# Design review: a nanobody against a bacterial Tail Collar domain

The target was a bacterial Tail Collar domain protein, and the sequence used may represent a single domain of it.

Target sequence: MSSDPYIGEIQLFAFDYPPKGWKQCRGQLISIIDNQALYALLGNRYGGNGNTNFALPNLEGAEPLPQMKYYIAVTGIFPPTN

Starting nanobody (VHH): QVQLVESGGGLVQAGDSLRLSCAASGRTSSIILLGWFRQAPGKERERVASIIIFRRRIDYADSVKGRFTISRDNAKRTLYLQMNTLKPEDTAVYYCAAVTYDNTTYWGQGTQVTVSS

Backbone model:
Amino acid sequence: MSSDPYIGEIQLFAFDYPPKGWKQCRGQLISIIDNQALYALLGNRYGGNGNTNFALPNLEGAEPLPQMKYYIAVTGIFPPTN
Amino acid sequence: QVQLVESGGGLVQAGDSLRLSCAASGRTSSIILLGWFRQAPGKERERVASIIIFRRRIDYADSVKGRFTISRDNAKRTLYLQMNTLKPEDTAVYYCAAVTYDNTTYWGQGTQVTVSS
């Protein structure tokens, strides 16, 4: 198993704090300039102005249990495109 | 290691055109995204145009659609921004950016574009 996630990978974790390099999927806006690889994968399809920011997916309320949260990897390995 | 050098900035009148160039050197085969960003005084740096190489996709900021064209010449390892019908609100330092697949962003030094009314 690789120790690094693919950027844009979404995982359900059994805890409610973000691991290093992950952000909770709450539909929040994040900066394009600081997250350019993730932007290359997502664009602004989940929201945002597409100039300075874009949105992460909103998966709040989709968790099977209240203590579990969905997170997206914002650092890691860029996924293969072919 | 990617190095980026912008050129072509200057002072022009509203309605004029200007072409920016960005010369890339180093490990350019690892680049997944090339883009132009700009930063006006007192504002955060914003995306102007980008090429997402693996998707063959070009994105433009709404404020520049129809006026600016991003392009590249792979043989010369050069990224261009053709800016037509310039407006005073286009005044900014323009930066070239390259993102590599290890999630590193490389920036050029910036080139000033000033559009007088």

The site on the target comprised a helical stretch (Q36, A37, Y39, A40 and L41) and several loop segments: I7, I32 and I33, G50 to T52, and a C-terminal run from G76 to T81. Residues are numbered sequentially along each chain, without an antibody numbering scheme.

Every structure and every effect on binding described here came from a computational prediction of the interface, and none was measured. Each design was made from the best one so far, called the working design, and compared with it.

## The CDR loops at the helix and the C-terminal run

The swap L33->I in the binder's CDR1 improved the modelled interface and became the working design. The starting nanobody could not be placed on the target with confidence, whereas binder I33 now sat lightly against target Q36, A37 and A40. Leucine and isoleucine are the same size, so the gain may have come from shape: isoleucine branches next to the backbone, which could suit this helix face or steady the CDR.

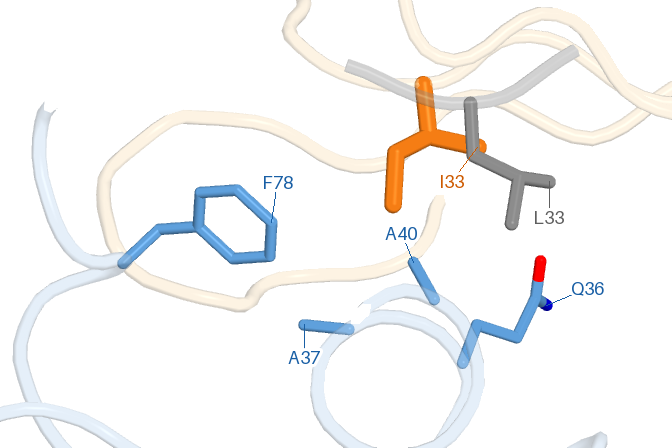
Binder L33->I beside target Q36, A37, A40 and F78, with the old side chain in gray, the new one in orange and target residues in blue. Here and below, any dashes link polar atoms that lie close in one sampled model; a bond that most other predictions lack is treated as absent in the text.

Y101->R in CDR3 left the modelled interface about level, and the tyrosine stayed. Binder Y101 had grazed target G76 and F78, and the arginine did likewise while also brushing I77. Binder I33 settled more closely on target A37, but neither side chain at 101 made a substantial contact.

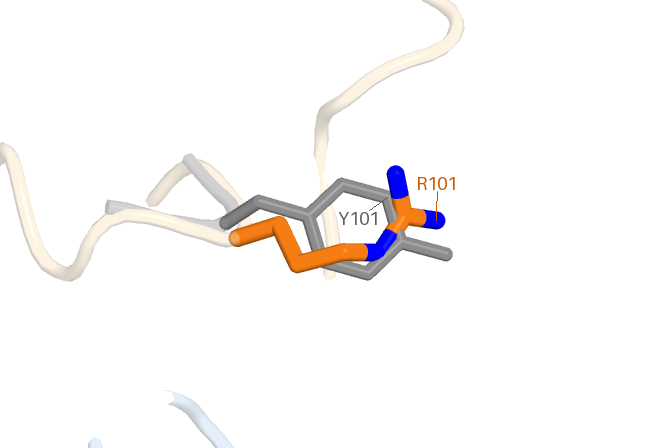
Binder Y101->R, with no target residue near enough to be drawn.

With N103->D, also in CDR3, the design underperformed in silico and was set aside. Both side chains rested on target I7. Binder I33 gained packing on target A40 and binder Y101 gained a backbone hydrogen bond with target F78, but framework E44 lost its hydrogen bond and packing with target T52. That loss, or the cost of a negative charge beside an isoleucine, may have outweighed the gains.

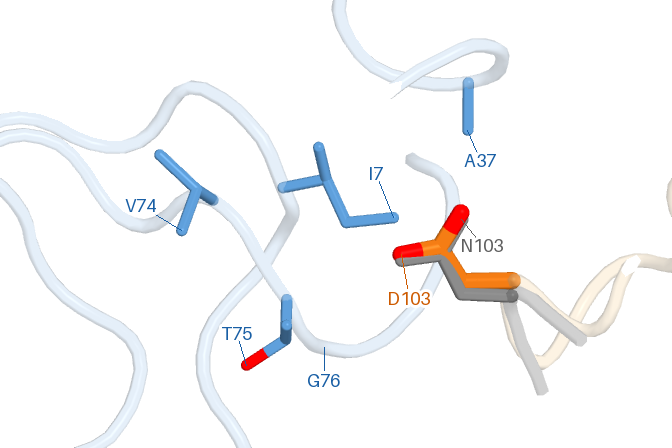
Binder N103->D with target I7, A37 and V74 to G76.

R55->S in CDR2 made the modelled interface deteriorate, so the arginine was retained. Binder R55 had only skimmed target L41 and T81, yet with serine the nanobody no longer had a reliable placement. Such light contacts hardly explain the result, although the position may need a side chain long enough to reach the target.

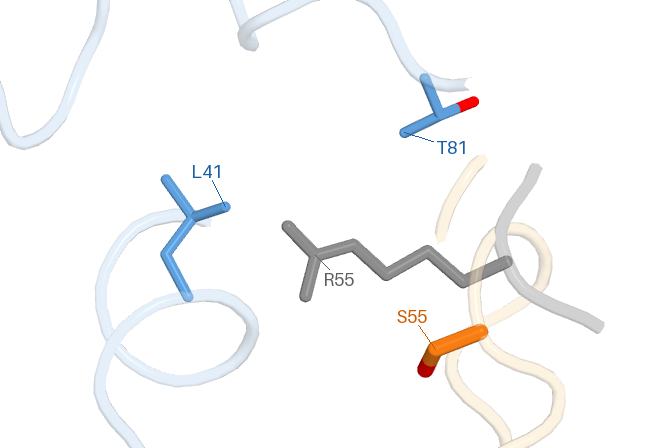
Binder R55->S with target L41 and T81.

Back in CDR1, I33->Y underperformed in silico and was dropped. Binder I33 had lain close to target Q36, A37 and A40, while the tyrosine design gave no dependable arrangement of the two proteins. A large aromatic ring was plausibly hard to accommodate so near the helix.

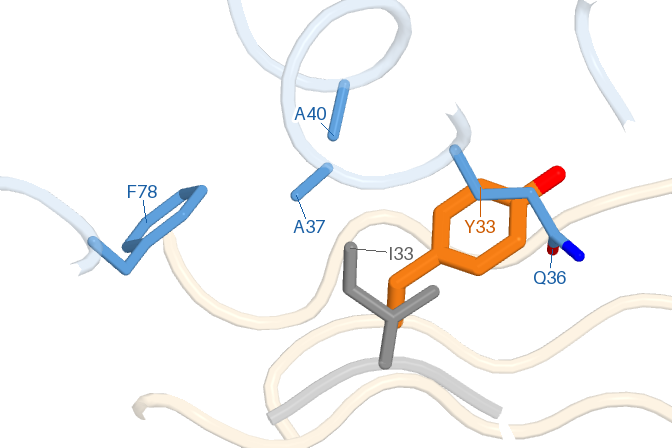
Binder I33->Y with target Q36, A37, A40 and F78.

After D102->L in CDR3, the modelled interface deteriorated, and the aspartate stayed. Either residue made only glancing contact with target G76, so leucine found little to bury itself against. Binder Y101 and N103 gained hydrogen bonds to the backbone of target F78 and V74, respectively, but binder E44 again lost its hold on target T52. As with N103->D, a gain in CDR3 may have been paid for at the framework.

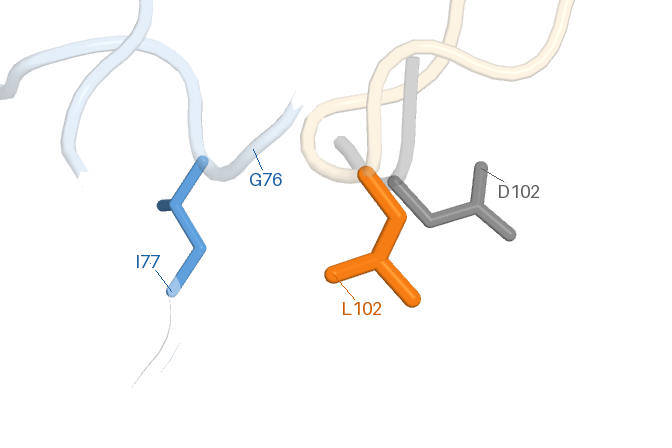
Binder D102->L with target G76 and I77.

## Around target F78 and the chain end

The CDR1 swap I32->V outperformed the working design in silico and was carried forward. Valine lay against target F78 just as isoleucine had, with one carbon fewer. The new contacts appeared elsewhere: binder I33 packed against target A37, binder F54 met target L41, and binder N103 formed a hydrogen bond to the backbone of target V74. Trimming this side chain may have let all three CDRs seat more closely.

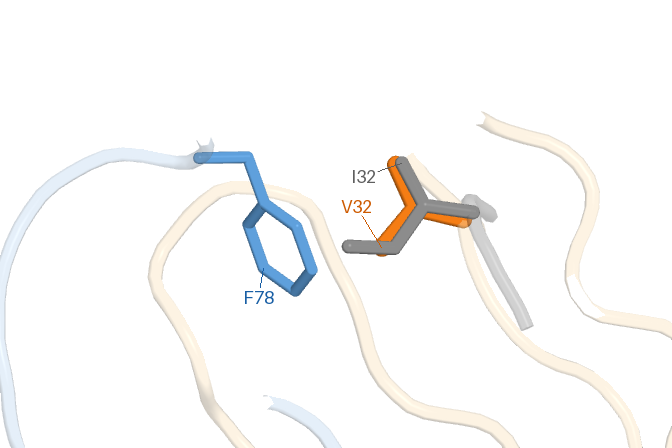
Binder I32->V with target F78.

R56->Q in CDR2 made no appreciable difference in silico and was not adopted. Binder R56 had only brushed N82, the target's terminal residue, and glutamine found no consistent partner. The position appeared to contribute little to the interface.

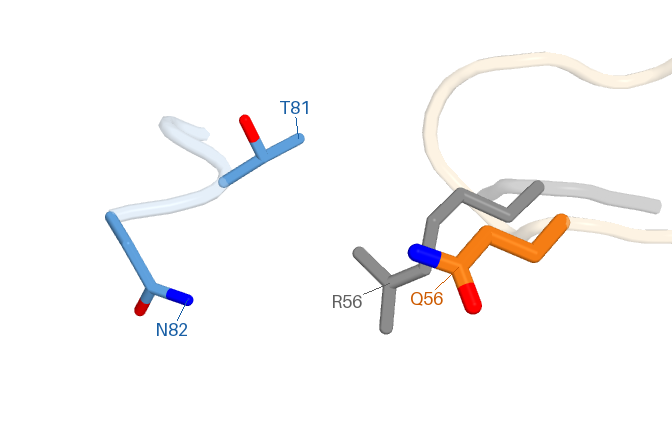
Binder R56->Q with target T81 and N82.

Y101->R, now made in the design carrying binder V32, improved the modelled interface and was kept. The tyrosine had packed against target F78 and the arginine merely grazed it, so the contacts do not account for the gain. The same swap had been neutral before I32->V, which suggests that its effect depended on the surrounding residues.

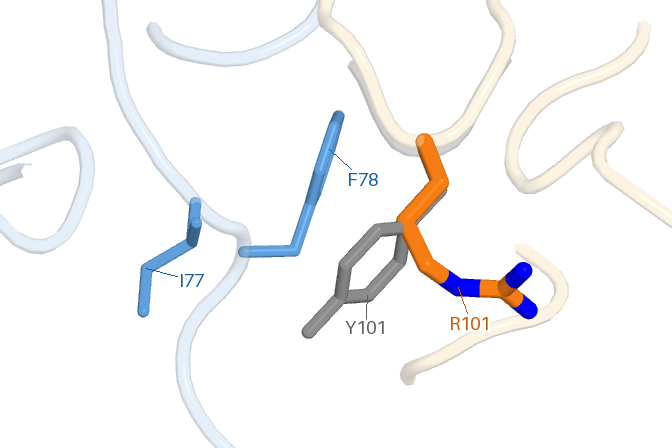
Binder Y101->R with target I77 and F78.

## The helix face at target Q36 and A37

With V99->I in CDR3, the modelled interface deteriorated sharply, and the valine was retained. Both residues pressed against target Q36, so no lost contact explained the drop. One possibility is that valine already filled the space, and even one more carbon disturbed the fit against the helix.

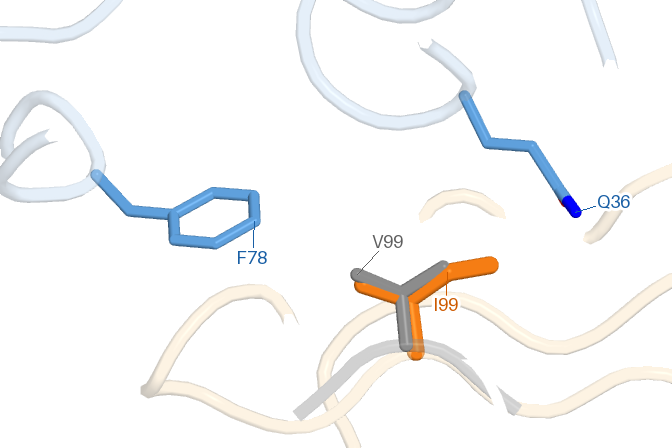
Binder V99->I with target Q36 and F78.

A97->L, at the base of CDR3, underperformed by a wide margin in silico and was discarded. Alanine had scarcely reached target Q36, whereas leucine packed against it. Binder I33 also gained contact with target A40, and binder R101 made a backbone hydrogen bond with target F78. However, binder E46 came away from target N51, and binder F54 from target A40 and L41. The added bulk probably shifted the nanobody, tightening some contacts while opening others.

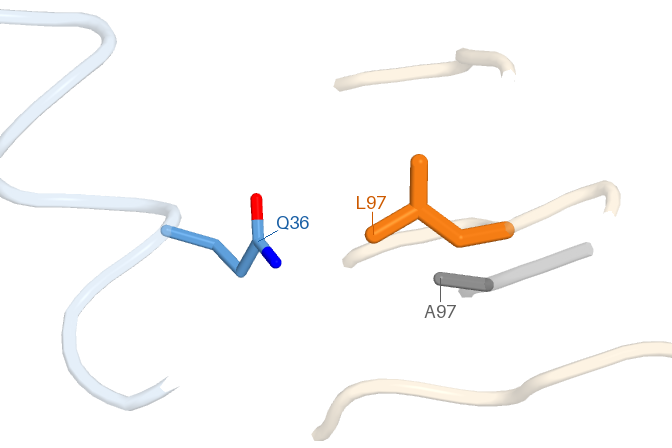
Binder A97->L with target Q36.

I33->Y was tried again in CDR1, this time alongside binder V32 and R101, and the modelled interface deteriorated severely. The tyrosine lay on target A40, where isoleucine had lain on A37. Binder R47 and V99 gained packing on target N51 and A37, respectively, and the backbone bond between binder R101 and target F78 appeared, but framework F37 lost its contact with target I33. Two setbacks in different backgrounds suggested that the ring was too large here, and isoleucine stayed.

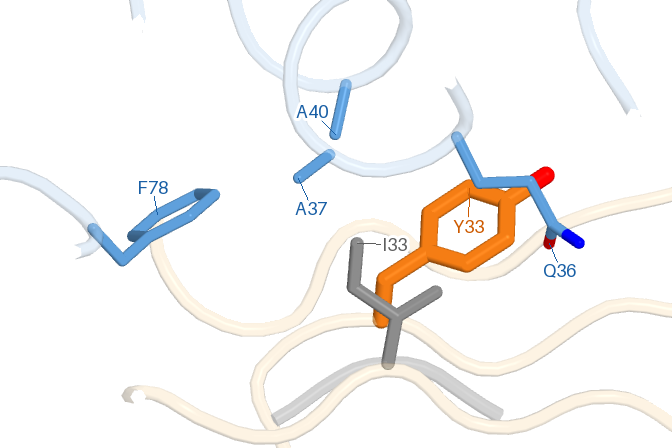
Binder I33->Y with target Q36, A37, A40 and F78.

## CDR2 and CDR3 against the target's loops

A design combining F54->P in CDR2 with N103->V in CDR3 outperformed the working design in silico, and both swaps were carried forward. Binder F54 had covered target A40, L41 and F78, of which proline kept only F78. At binder position 103, the hydrogen bond to the backbone of target V74 gave way to valine packing among target I7, A37 and I77, a nonpolar cluster suited to a small hydrophobic side chain. Proline may also have stiffened CDR2, but neither swap was tested alone, so neither can be given the credit.

The backbone hydrogen bond between binder residue 101 and target F78 formed here too. Having also appeared in several designs that underperformed, it was evidently not sufficient by itself.

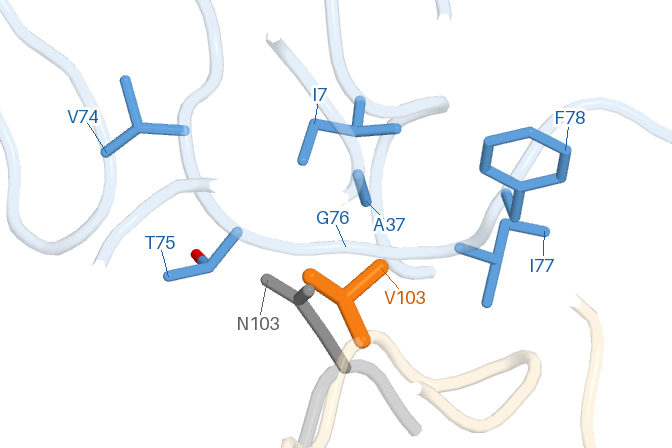
Binder N103->V with target I7, A37 and V74 to F78.

D59->W in CDR2 caused a large deterioration of the modelled interface and was rejected. The aspartate had no regular contact with the target. Tryptophan reached target G50, but framework R47 lost its hydrogen bond to that same residue's backbone. The bulky ring seems to have displaced a polar contact worth more than the packing it added.

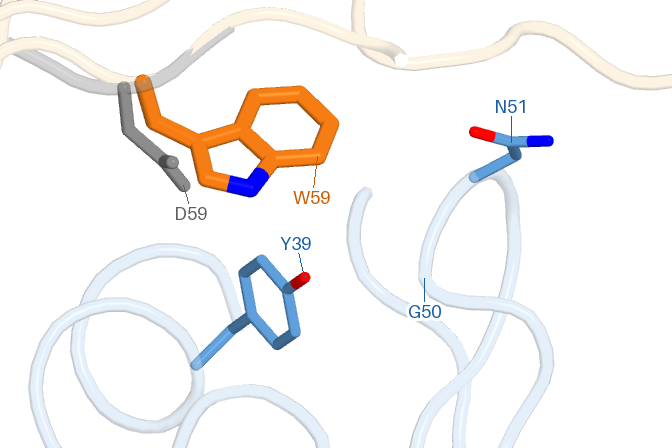
Binder D59->W with target Y39, G50 and N51.

R101->G in CDR3 performed about as well as the working design in silico and did not replace it. Glycine preserved the hydrogen bond with target F78, which joined backbone to backbone and so needed no side chain. Binder I52 lost packing on target A40, and binder V103 on target I77, without evident cost.

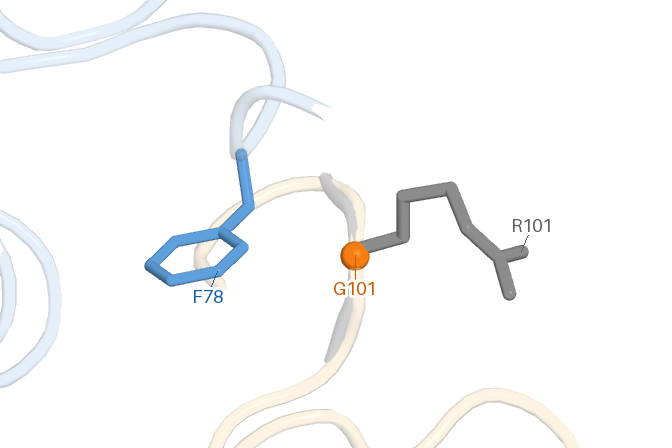
Binder R101->G with target F78.

With R101->L, the modelled interface was again essentially unchanged, and arginine remained. Leucine kept the backbone bond and added packing on target I77 and F78, while binder I52 lost its contact with target A40. Since arginine, glycine and leucine fared alike in this background, the position appeared by now to act mainly through its backbone.

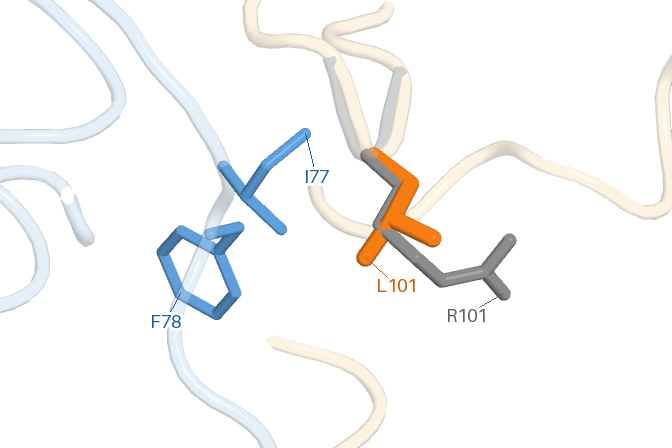
Binder R101->L with target I77 and F78.

The CDR2 swap R55->Y improved the modelled interface and entered the working design. Where arginine had just reached target T81, tyrosine nestled against target L41, F78 and T81 and formed a hydrogen bond to the backbone of P79. Its ring could cover the largely nonpolar patch while its hydroxyl offered a polar partner. This reading also fits the earlier serine, which had a hydroxyl but neither the reach nor the surface.

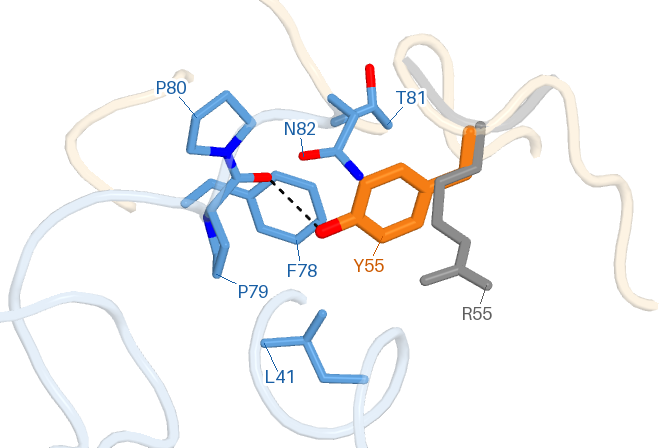
Binder R55->Y with target L41 and F78 to N82.

## The flanks of the helix

T105->D in CDR3 was roughly neutral in silico, so the threonine stayed. Binder T105 had lightly touched target Q36, and aspartate extended that loose contact to target I33 and D34, while framework W107 gained packing on target Q36. The new contacts may have been too slight to matter, or offset by bringing two negative charges together.

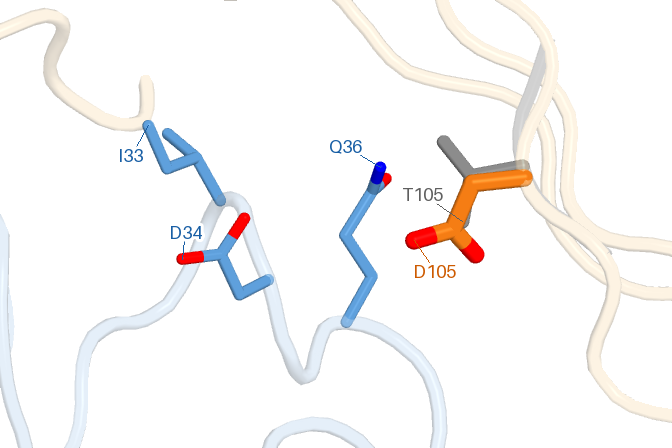
Binder T105->D with target I33, D34 and Q36.

With R57->G in CDR2, the design underperformed in silico and was not kept. Binder R57 had donated a hydrogen bond to the backbone of target A40, and glycine made no lasting contact. The loss spread along the loop: binder P54 came off target F78, and binder Y55 off target L41 and F78. The arginine probably anchored CDR2, although glycine's flexibility could also have loosened it.

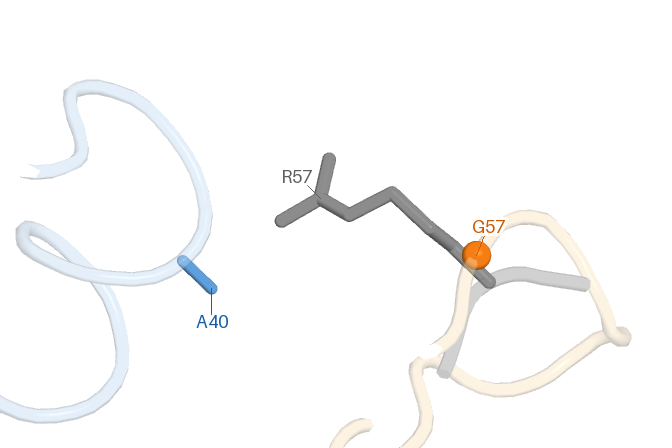
Binder R57->G with target A40.

## The interface as a whole

The best design overall carried I32->V, L33->I, F54->P, R55->Y, Y101->R and N103->V. It far outperformed the starting nanobody in silico, and its interface was predicted with confidence.

Final sequence: QVQLVESGGGLVQAGDSLRLSCAASGRTSSIVILGWFRQAPGKERERVASIIIPYRRIDYADSVKGRFTISRDNAKRTLYLQMNTLKPEDTAVYYCAAVTRDVTTYWGQGTQVTVSS

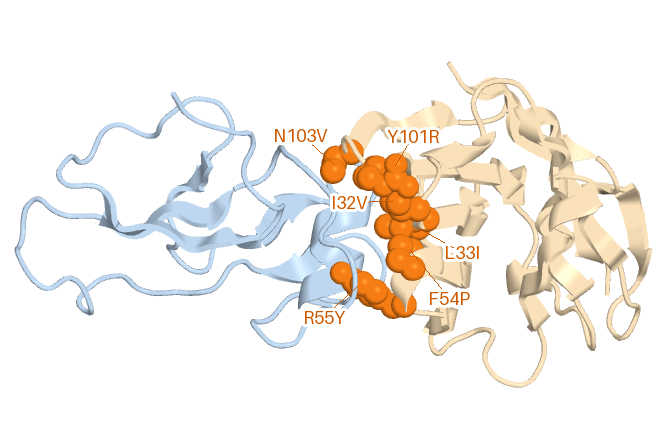
The whole final complex, with the target in pale blue, the binder in pale orange and the side chains that differ from the start as orange spheres.

## What this target wants from a binder

The predictions favored a nonpolar surround for target F78, supplied by binder V32, I33, I52, P54 and Y55. In CDR1, compact branched side chains did best, with valine preferred to isoleucine at 32 and isoleucine to leucine or tyrosine at 33. In CDR2, position 55 favored an aromatic residue able to form a hydrogen bond, supported by R57 reaching the backbone of target A40. In CDR3, a small hydrophobic residue at 103 sat well against target I7 and A37, though it was tested only together with binder P54. Binder position 101 tolerated varied side chains once its backbone was paired with target F78.

The framework also carried much of the modelled interface. Binder F37, R45 and W107 gathered on target I33, while binder E44, E46 and R47 held the target's G50 to T52 loop, with R47 also bonding to target Y39. Every design that lost one of these contacts underperformed in silico, whatever it gained elsewhere.

The predictions disfavored extra bulk against the helix at binder positions 33, 97 and 99, and a large ring at 59. They also disfavored aspartate at 103, leucine at 102, and cutting 55 or 57 down to a very small residue. Added bulk was favored where it met an open nonpolar patch, as at binder position 55, and left the existing contacts intact.